A miniprotein binder for the Pseudomonas antitoxin HigA

The target is a HigA family antitoxin from Pseudomonas, possibly a single domain of it.

Target sequence: MKHSHPGPLLTRRYLEPLGLKAQDLAVAMGISKSQLSRVLNGKCAITADVALRLEFVLGASAEMWMNVQREHDLAVSREGFDASKLTCLTHLWNDKGLEGEGSK

The starting binder has 67 residues: SREEARRRRLRILAYDAFRAYEKGEIESADIFFIKDLLKSGGLSREIYERVKVLLPGAKELVARRAQ

Folding the sequences together gives this model.
């Protein structure tokens, strides 16, 4: 499944249907147009602060914005992820025998 | 009213997400968007019935809203 940056969601589901220009949204959110433009183009993350501003201004929950950002960030990081210098410690769960898979 | 017009737009957007699902083009952002509309009461029962296939936890979301 594709995990796009939240910028396209903001454009496609909010700016376009409302006829809302990026400059006017930036003013309503109290951020610079430059900062909003970077978010819209996927050049920087939606932070929790920006997500709360979007929730207040547009009504879409901050949790939704953060969930979309989270899935995008994980997808990007997984593509380049290299475990060759890491050590897996999951055998320690079995050695303890205490909790099993459901605890984590 | 402006609230009714906003709700109609949101319904159209939910249908577009469902059409993307039928084409195999849906992405996680669309799922989170529809879930958020359900939580906020932005989707009617009729629209919910059509898009519930997109939302593996939708029964739980509806039950939570009823509480």
């Amino acid at each position: 499944m594709k995990h796009s940056h939240p910028g396209p969601l903001l454009t496609r589901r909010y700016l376009e249907p409302l006829g809302l220009k990026a400059q006017d949204l930036a003013v309503a959110m109290g951020i610079s147009k430059s900062q909003l433009s970077r978010v819209l183009n996927g050049k920087c993350a939606i932070t929790a602060d920006v997500a709360l501003r979007l929730e207040f201004v547009l009504g879409a929950s901050a949790e939704m914005w953060m969930n979309v950002q989270r899935e995008h960030d994980l997808a990007v990081s997984r593509e380049g992820f290299d475990a060759s210098k890491l050590t897996c410690l999951t055998h320690l769960w079995n050695d303890k025998g205490l909790e099993g898979e459901g605890s984590k | 009213s402006r609230e009714e017009a906003r709700r109609r737009r949101l319904r159209i957007l939910a249908y577009d997400a469902f059409r993307a699902y039928e084409k195999g083009e849906i992405e996680s952002a669309d799922i989170f968007f529809i879930k958020d509309l359900l939580k906020s009461g932005g989707l009617s029962r009729e629209i919910y019935e059509r898009v519930k296939v997109l939302l593996p936890g939708a029964k739980e979301l509806v039950a939570r809203r009823a509480q």

The site is a largely helical surface where the target's hydrophobic L9, Y14, P17, M64 and V68 lie among polar residues such as R13 and S61. All structures and effects on binding are computed, drawn from a model's assessment of the interface rather than from measurement. Each variant is made from the running best and compared with it.

1. The binder changes F to V at position 33 and D to M at 36. F33 lies against target L9, R13, Y14 and M64; D36 hydrogen bonds to target S61 and touches M64. With these mutations, predicted binding weakens. No reliable placement emerges, perhaps because valine fills less space and methionine cannot reproduce the hydrogen bonds.

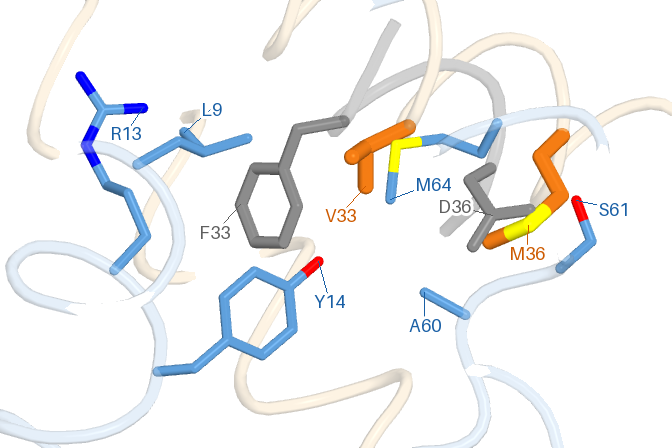
F to V at 33 and D to M at 36 near target Y14, S61 and M64, with old side chains gray, new ones orange and target residues blue. In every panel, a dashed line is a polar contact in that particular model; the text follows the consensus of the predictions, so the two can differ.

2. The mutations are R to M at position 9 in the first helix, and E to D at 25 and E to Y at 27 in the following loop. R9 contacts target P17, E25 has no steady partner, and E27 meets target K2 and S4. As for this combination, the binder ends up binding far better in the model, and becomes the running best. M9 and binder L13 reach target L18, D25's backbone hydrogen bonds to target R13, and Y27 leans on and hydrogen bonds to target R12. Contacts with the target's first residues are lost. Added hydrophobic burial plausibly helps, though no mutation is isolated.

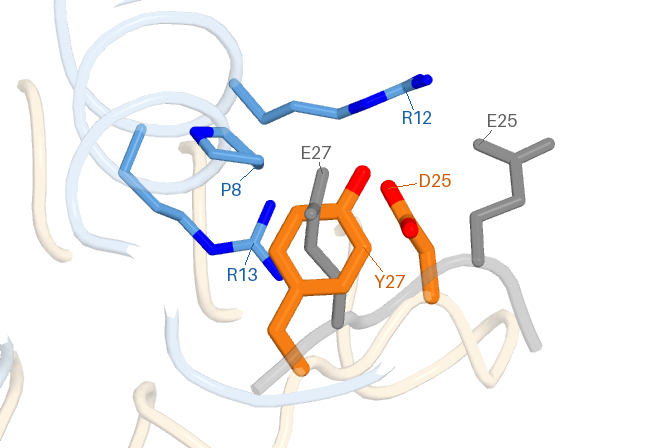
E to Y at 27 and E to D at 25 near target R12 and R13, with the old binder laid onto the new pose.

3. This variant changes R to Q at position 6, F to L at 33 and D to R at 36. R6 contacts target G59, F33 covers target R13 and Y14, and D36 binds target S61. The variant is likely to bind far less avidly than the running best. Its position becomes uncertain; replacing a short hydrogen-bond acceptor with a long donor at 36 may contribute.

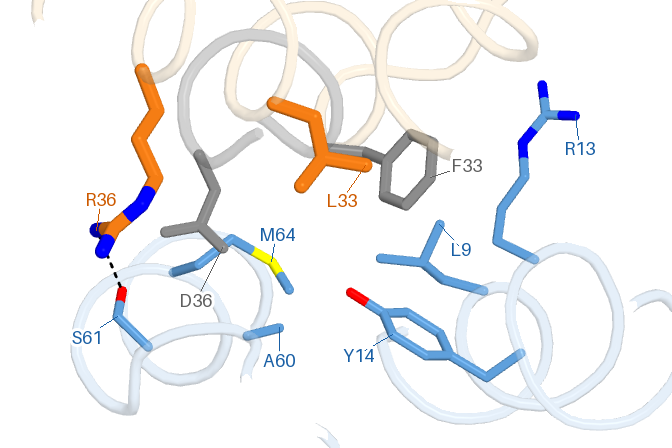
F to L at 33 and D to R at 36 near target R13, Y14 and S61.

4. Next come A to F at position 20, Y to I at 21 and D to E at 30. A20 and Y21 only graze target R13, while D30 forms a salt bridge with it. Checked in silico, this looks like a large downgrade, with no dependable docking. Glutamate keeps the charge, so its extra length or the reshaped first helix may be responsible.

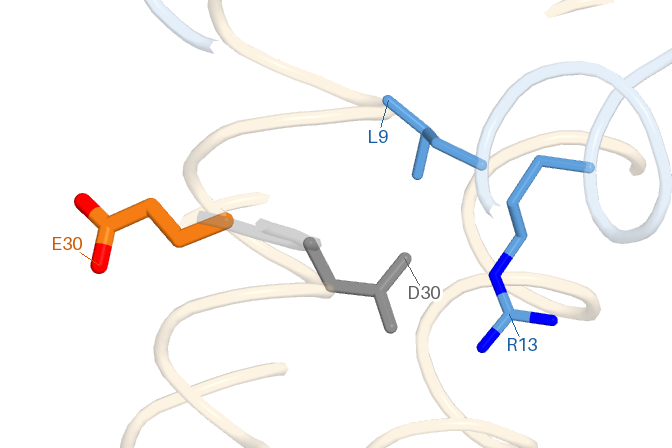
D to E at 30 near target L9 and R13, laid onto the earlier pose.

5. The binder changes L to Y at position 10, A to F at 17 and D to S at 36. L10 has no steady partner, A17 brushes target R13, and D36 binds target S61. After these mutations, the complex is expected to form far less readily, and no clear arrangement is found. Phenylalanine may crowd R13, and serine may fall short of S61.

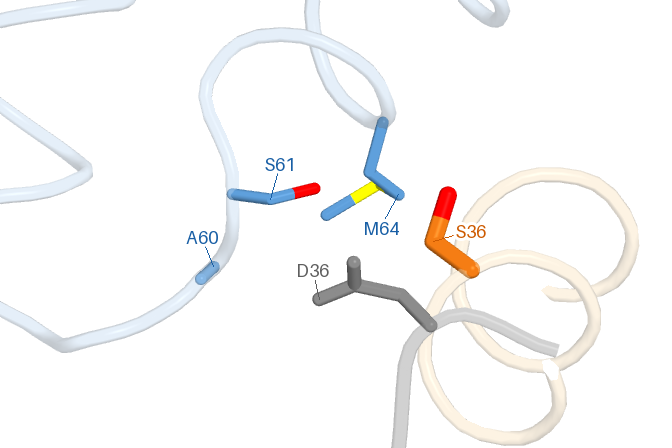
D to S at 36 near target S61 and M64, laid onto the earlier pose.

6. The mutations are M to R at position 9, F to P at 32 and K to R at 35. M9 touches target L18, F32 rests on target N67, V68 and E71, and K35 has no regular contact. With these changes, predicted binding weakens sharply and the placement is unresolved. Proline removes an aromatic surface and probably distorts the binder's second helix.

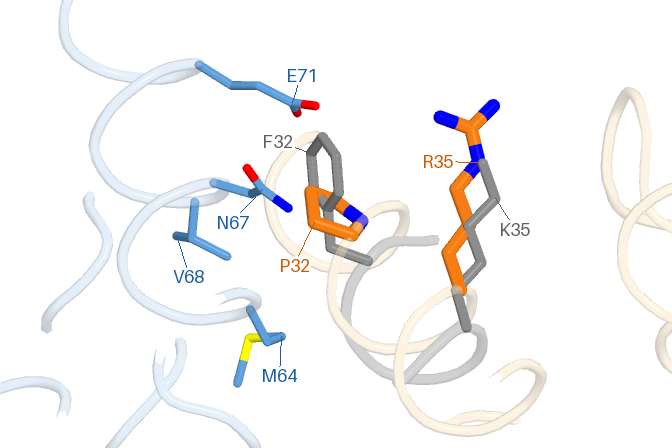
F to P at 32 and K to R at 35 near target N67, V68 and E71.

7. This variant changes L to I at position 13, A to T at 17 and D to N at 25. L13 meets target Y14, P17 and L18; A17 skims target R13, and D25's backbone bonds to it. The binder ends up binding far worse in the model. I13 loses P17, T17 presses on R13, and N25 keeps the backbone bond. These small shifts explain little, though the lost charge or the poorer helix propensity of isoleucine and threonine could matter.

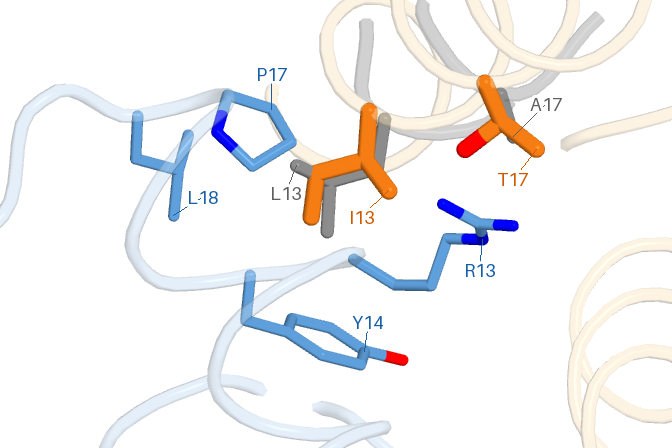
L to I at 13 and A to T at 17 near target R13, Y14, P17 and L18.

8. The same positions, with the same starting contacts, now change L to F at 13, A to E at 17 and D to K at 25. The variant is likely to bind far less avidly than the running best. It finds no convincing fit, possibly because phenylalanine is too bulky or lysine repels the target's arginines.

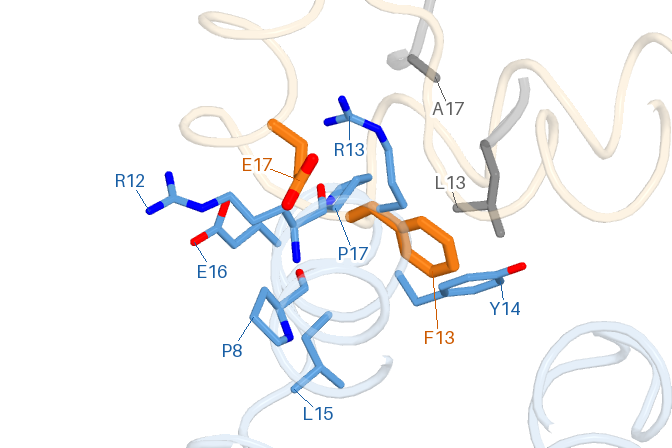
L to F at 13 and A to E at 17 near target R13, Y14 and P17, laid onto the earlier pose.

9. The binder changes D to N at position 16, D to V at 30 and D to S at 36. These aspartates contact target P17, R13 and S61, respectively. Assessed computationally, this looks like a major downgrade, with no trustworthy placement. Valine cannot form the salt bridge to R13, which may compound the change at 36.

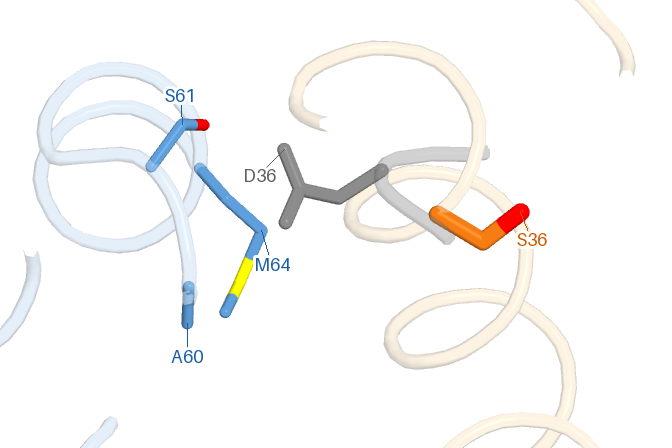
D to S at 36 near target A60, S61 and M64, laid onto the earlier pose.

10. The mutations are K to R at position 39 in the second helix and G to V at 57 in the third. Neither old residue steadily touches the target. After these changes, the complex is expected to form far more readily, and both are carried forward. R39 hydrogen bonds to target S61, while binder I12, Y27 and F33 gain target L18, H3 and L9, respectively. V57 makes no steady contact, so any benefit from it is probably indirect.

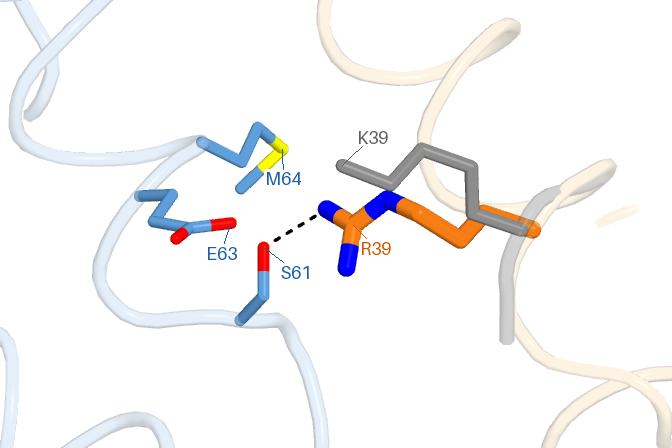
K to R at 39 near target S61, E63 and M64.

11. The loop changes D to E at position 25 and Y to E at 27. D25 now pairs with target R12 besides bonding to R13, and Y27 contacts target H3 and R12. With these mutations, predicted binding holds steady, and the running best stays. E25 disengages, but E27 hydrogen bonds to target S4 and pairs with R12. Binder D30 and D16 add salt bridges to R12 and R13, respectively, suggesting that the acids can substitute for one another.

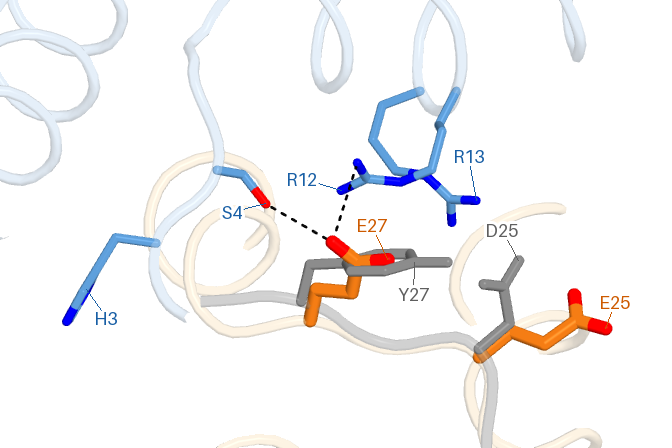
Y to E at 27 and D to E at 25 near target S4, R12 and R13.

12. This variant changes D to Y at position 16, V to L at 51 and P to E at 56. D16 lies against target P17; the others, in the third helix, have no steady target contact. The binder ends up binding better in the model and becomes the running best. Y16 also rests on P17, while binder Y27 lets go of target R12 and R39 loses its bond to target S61. Aromatic rings suit proline, but the distant mutations could also contribute.

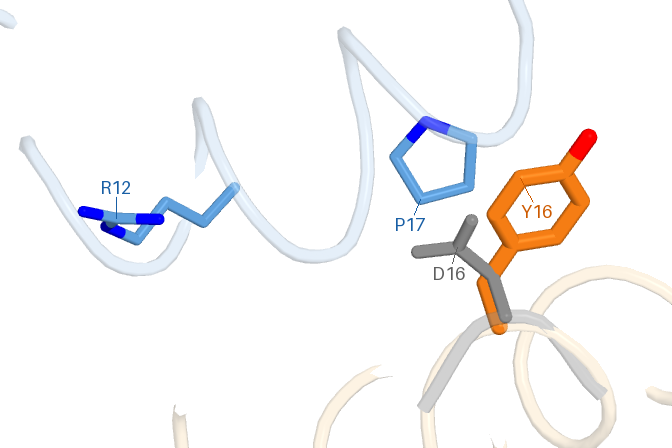
D to Y at 16 near target R12 and P17.

13. The loop changes D to I at position 25 and Y to H at 27. D25 now forms salt bridges with target R12 and R13, and Y27 touches target H3. The variant is likely to bind far less avidly than the running best, and its docking is uncertain. Unlike variant 11, it leaves neither position acidic, which may matter beside these arginines.

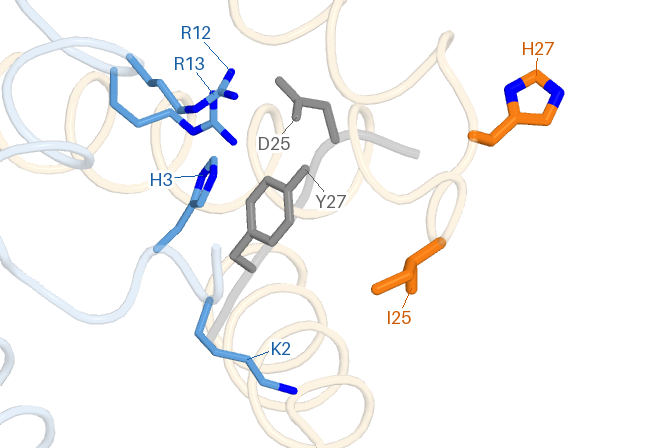
Y to H at 27 and D to I at 25 near target H3, R12 and R13, laid onto the earlier pose.

14. The binder changes Y to R at position 16 and F to L at 33. Y16 covers target P17, and F33 meets target L9, R13 and Y14. Checked in silico, this looks like a steep downgrade. R16 still reaches P17, but L33 misses Y14, and binder M9 and I12 leave target L18. The hydrophobic packing appears to loosen.

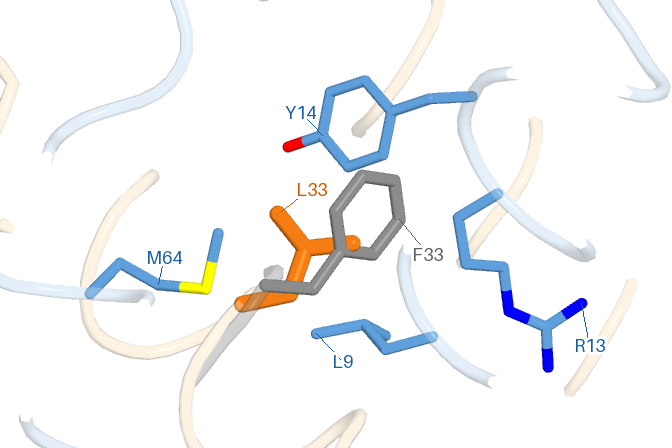
F to L at 33 near target L9, R13, Y14 and M64.

15. The mutations are L to M at position 13, F to Y at 33 and D to Y at 36. L13 touches target Y14 and L18, F33 sits against target L9, R13 and Y14, and D36 binds target S61. The resulting complex is expected to form far less readily, with no well-defined geometry. The tyrosines may overfill their sites.

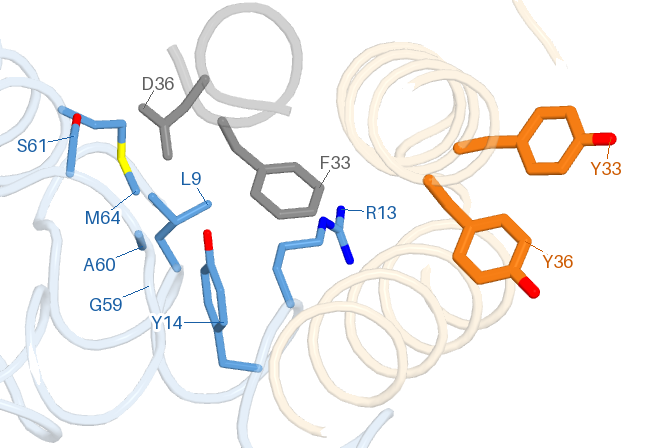
F to Y at 33 and D to Y at 36 near target Y14, S61 and M64, laid onto the earlier pose.

16. This variant changes R to L at position 2 and L to M at 13. R2 grazes target F56, and L13 meets target Y14 and L18. With these mutations, predicted binding weakens greatly. L2 has no steady partner and M13 keeps leucine's, so the contacts leave the drop unexplained.

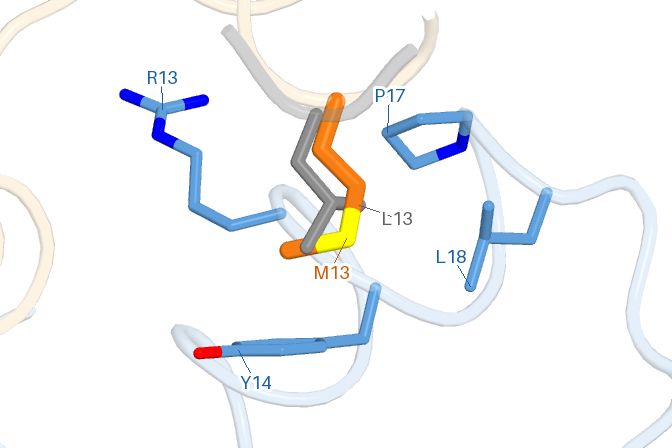
L to M at 13 near target Y14, P17 and L18.

17. The binder changes M to Y at position 9 and D to H at 36. M9 rests on target L18, while D36 binds target S61 and touches M64. The binder ends up binding far worse in the model, without a credible placement. Either ring may fit poorly where a smaller side chain sat.

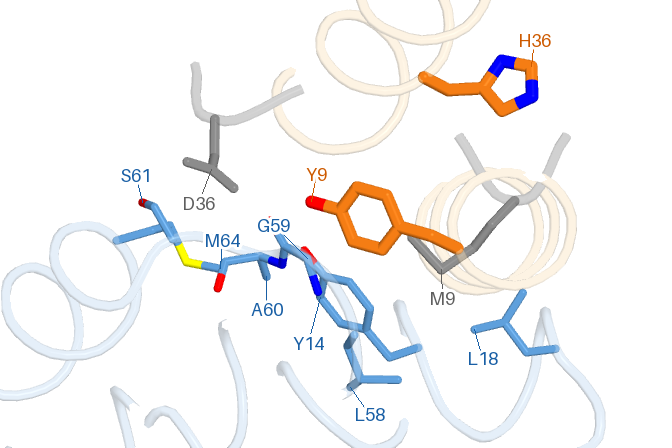
D to H at 36 and M to Y at 9 near target L18, S61 and M64, laid onto the earlier pose.

The overall best is variant 12, which includes the mutations of variants 2 and 10. It is predicted to bind far better than the starting design, through a confidently modelled interface.

Final sequence: SREEARRRMLRILAYYAFRAYEKGDIYSADIFFIKDLLRSGGLSREIYERLKVLLEVAKELVARRAQ

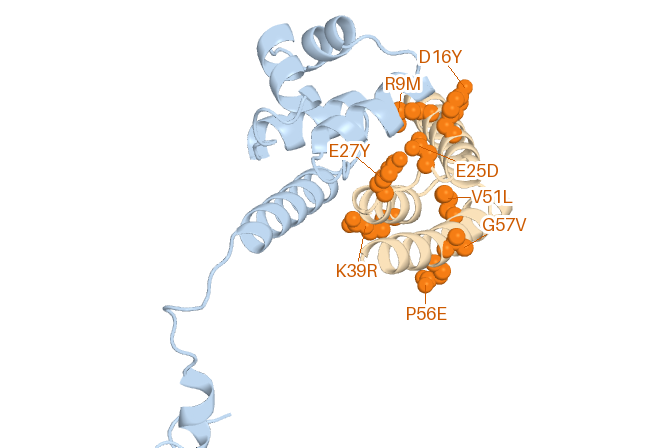
The final complex, with the target pale blue, the binder pale orange and side chains that differ from the start as orange spheres.

The predictions favor hydrophobic packing flanked by acidic side chains. On the binder's first helix, M9, I12, L13 and Y16 cover target Y14, P17 and L18. On the second, F33 meets target L9, R13 and Y14, while F32 spans target M64, N67, V68 and E71. Binder D36 supplies a short hydrogen-bond acceptor for target S61, and D25 and D30 answer target R12 and R13. The loop allows some freedom, since glutamates at 25 and 27 together fare about as well as aspartate and tyrosine.

The predictions disfavor replacing binder L13, D30, F33 or D36, even conservatively, and putting proline at 32, larger residues at 17, or nonacidic residues at 25. Because every variant combines mutations, these preferences are inferences rather than isolated effects.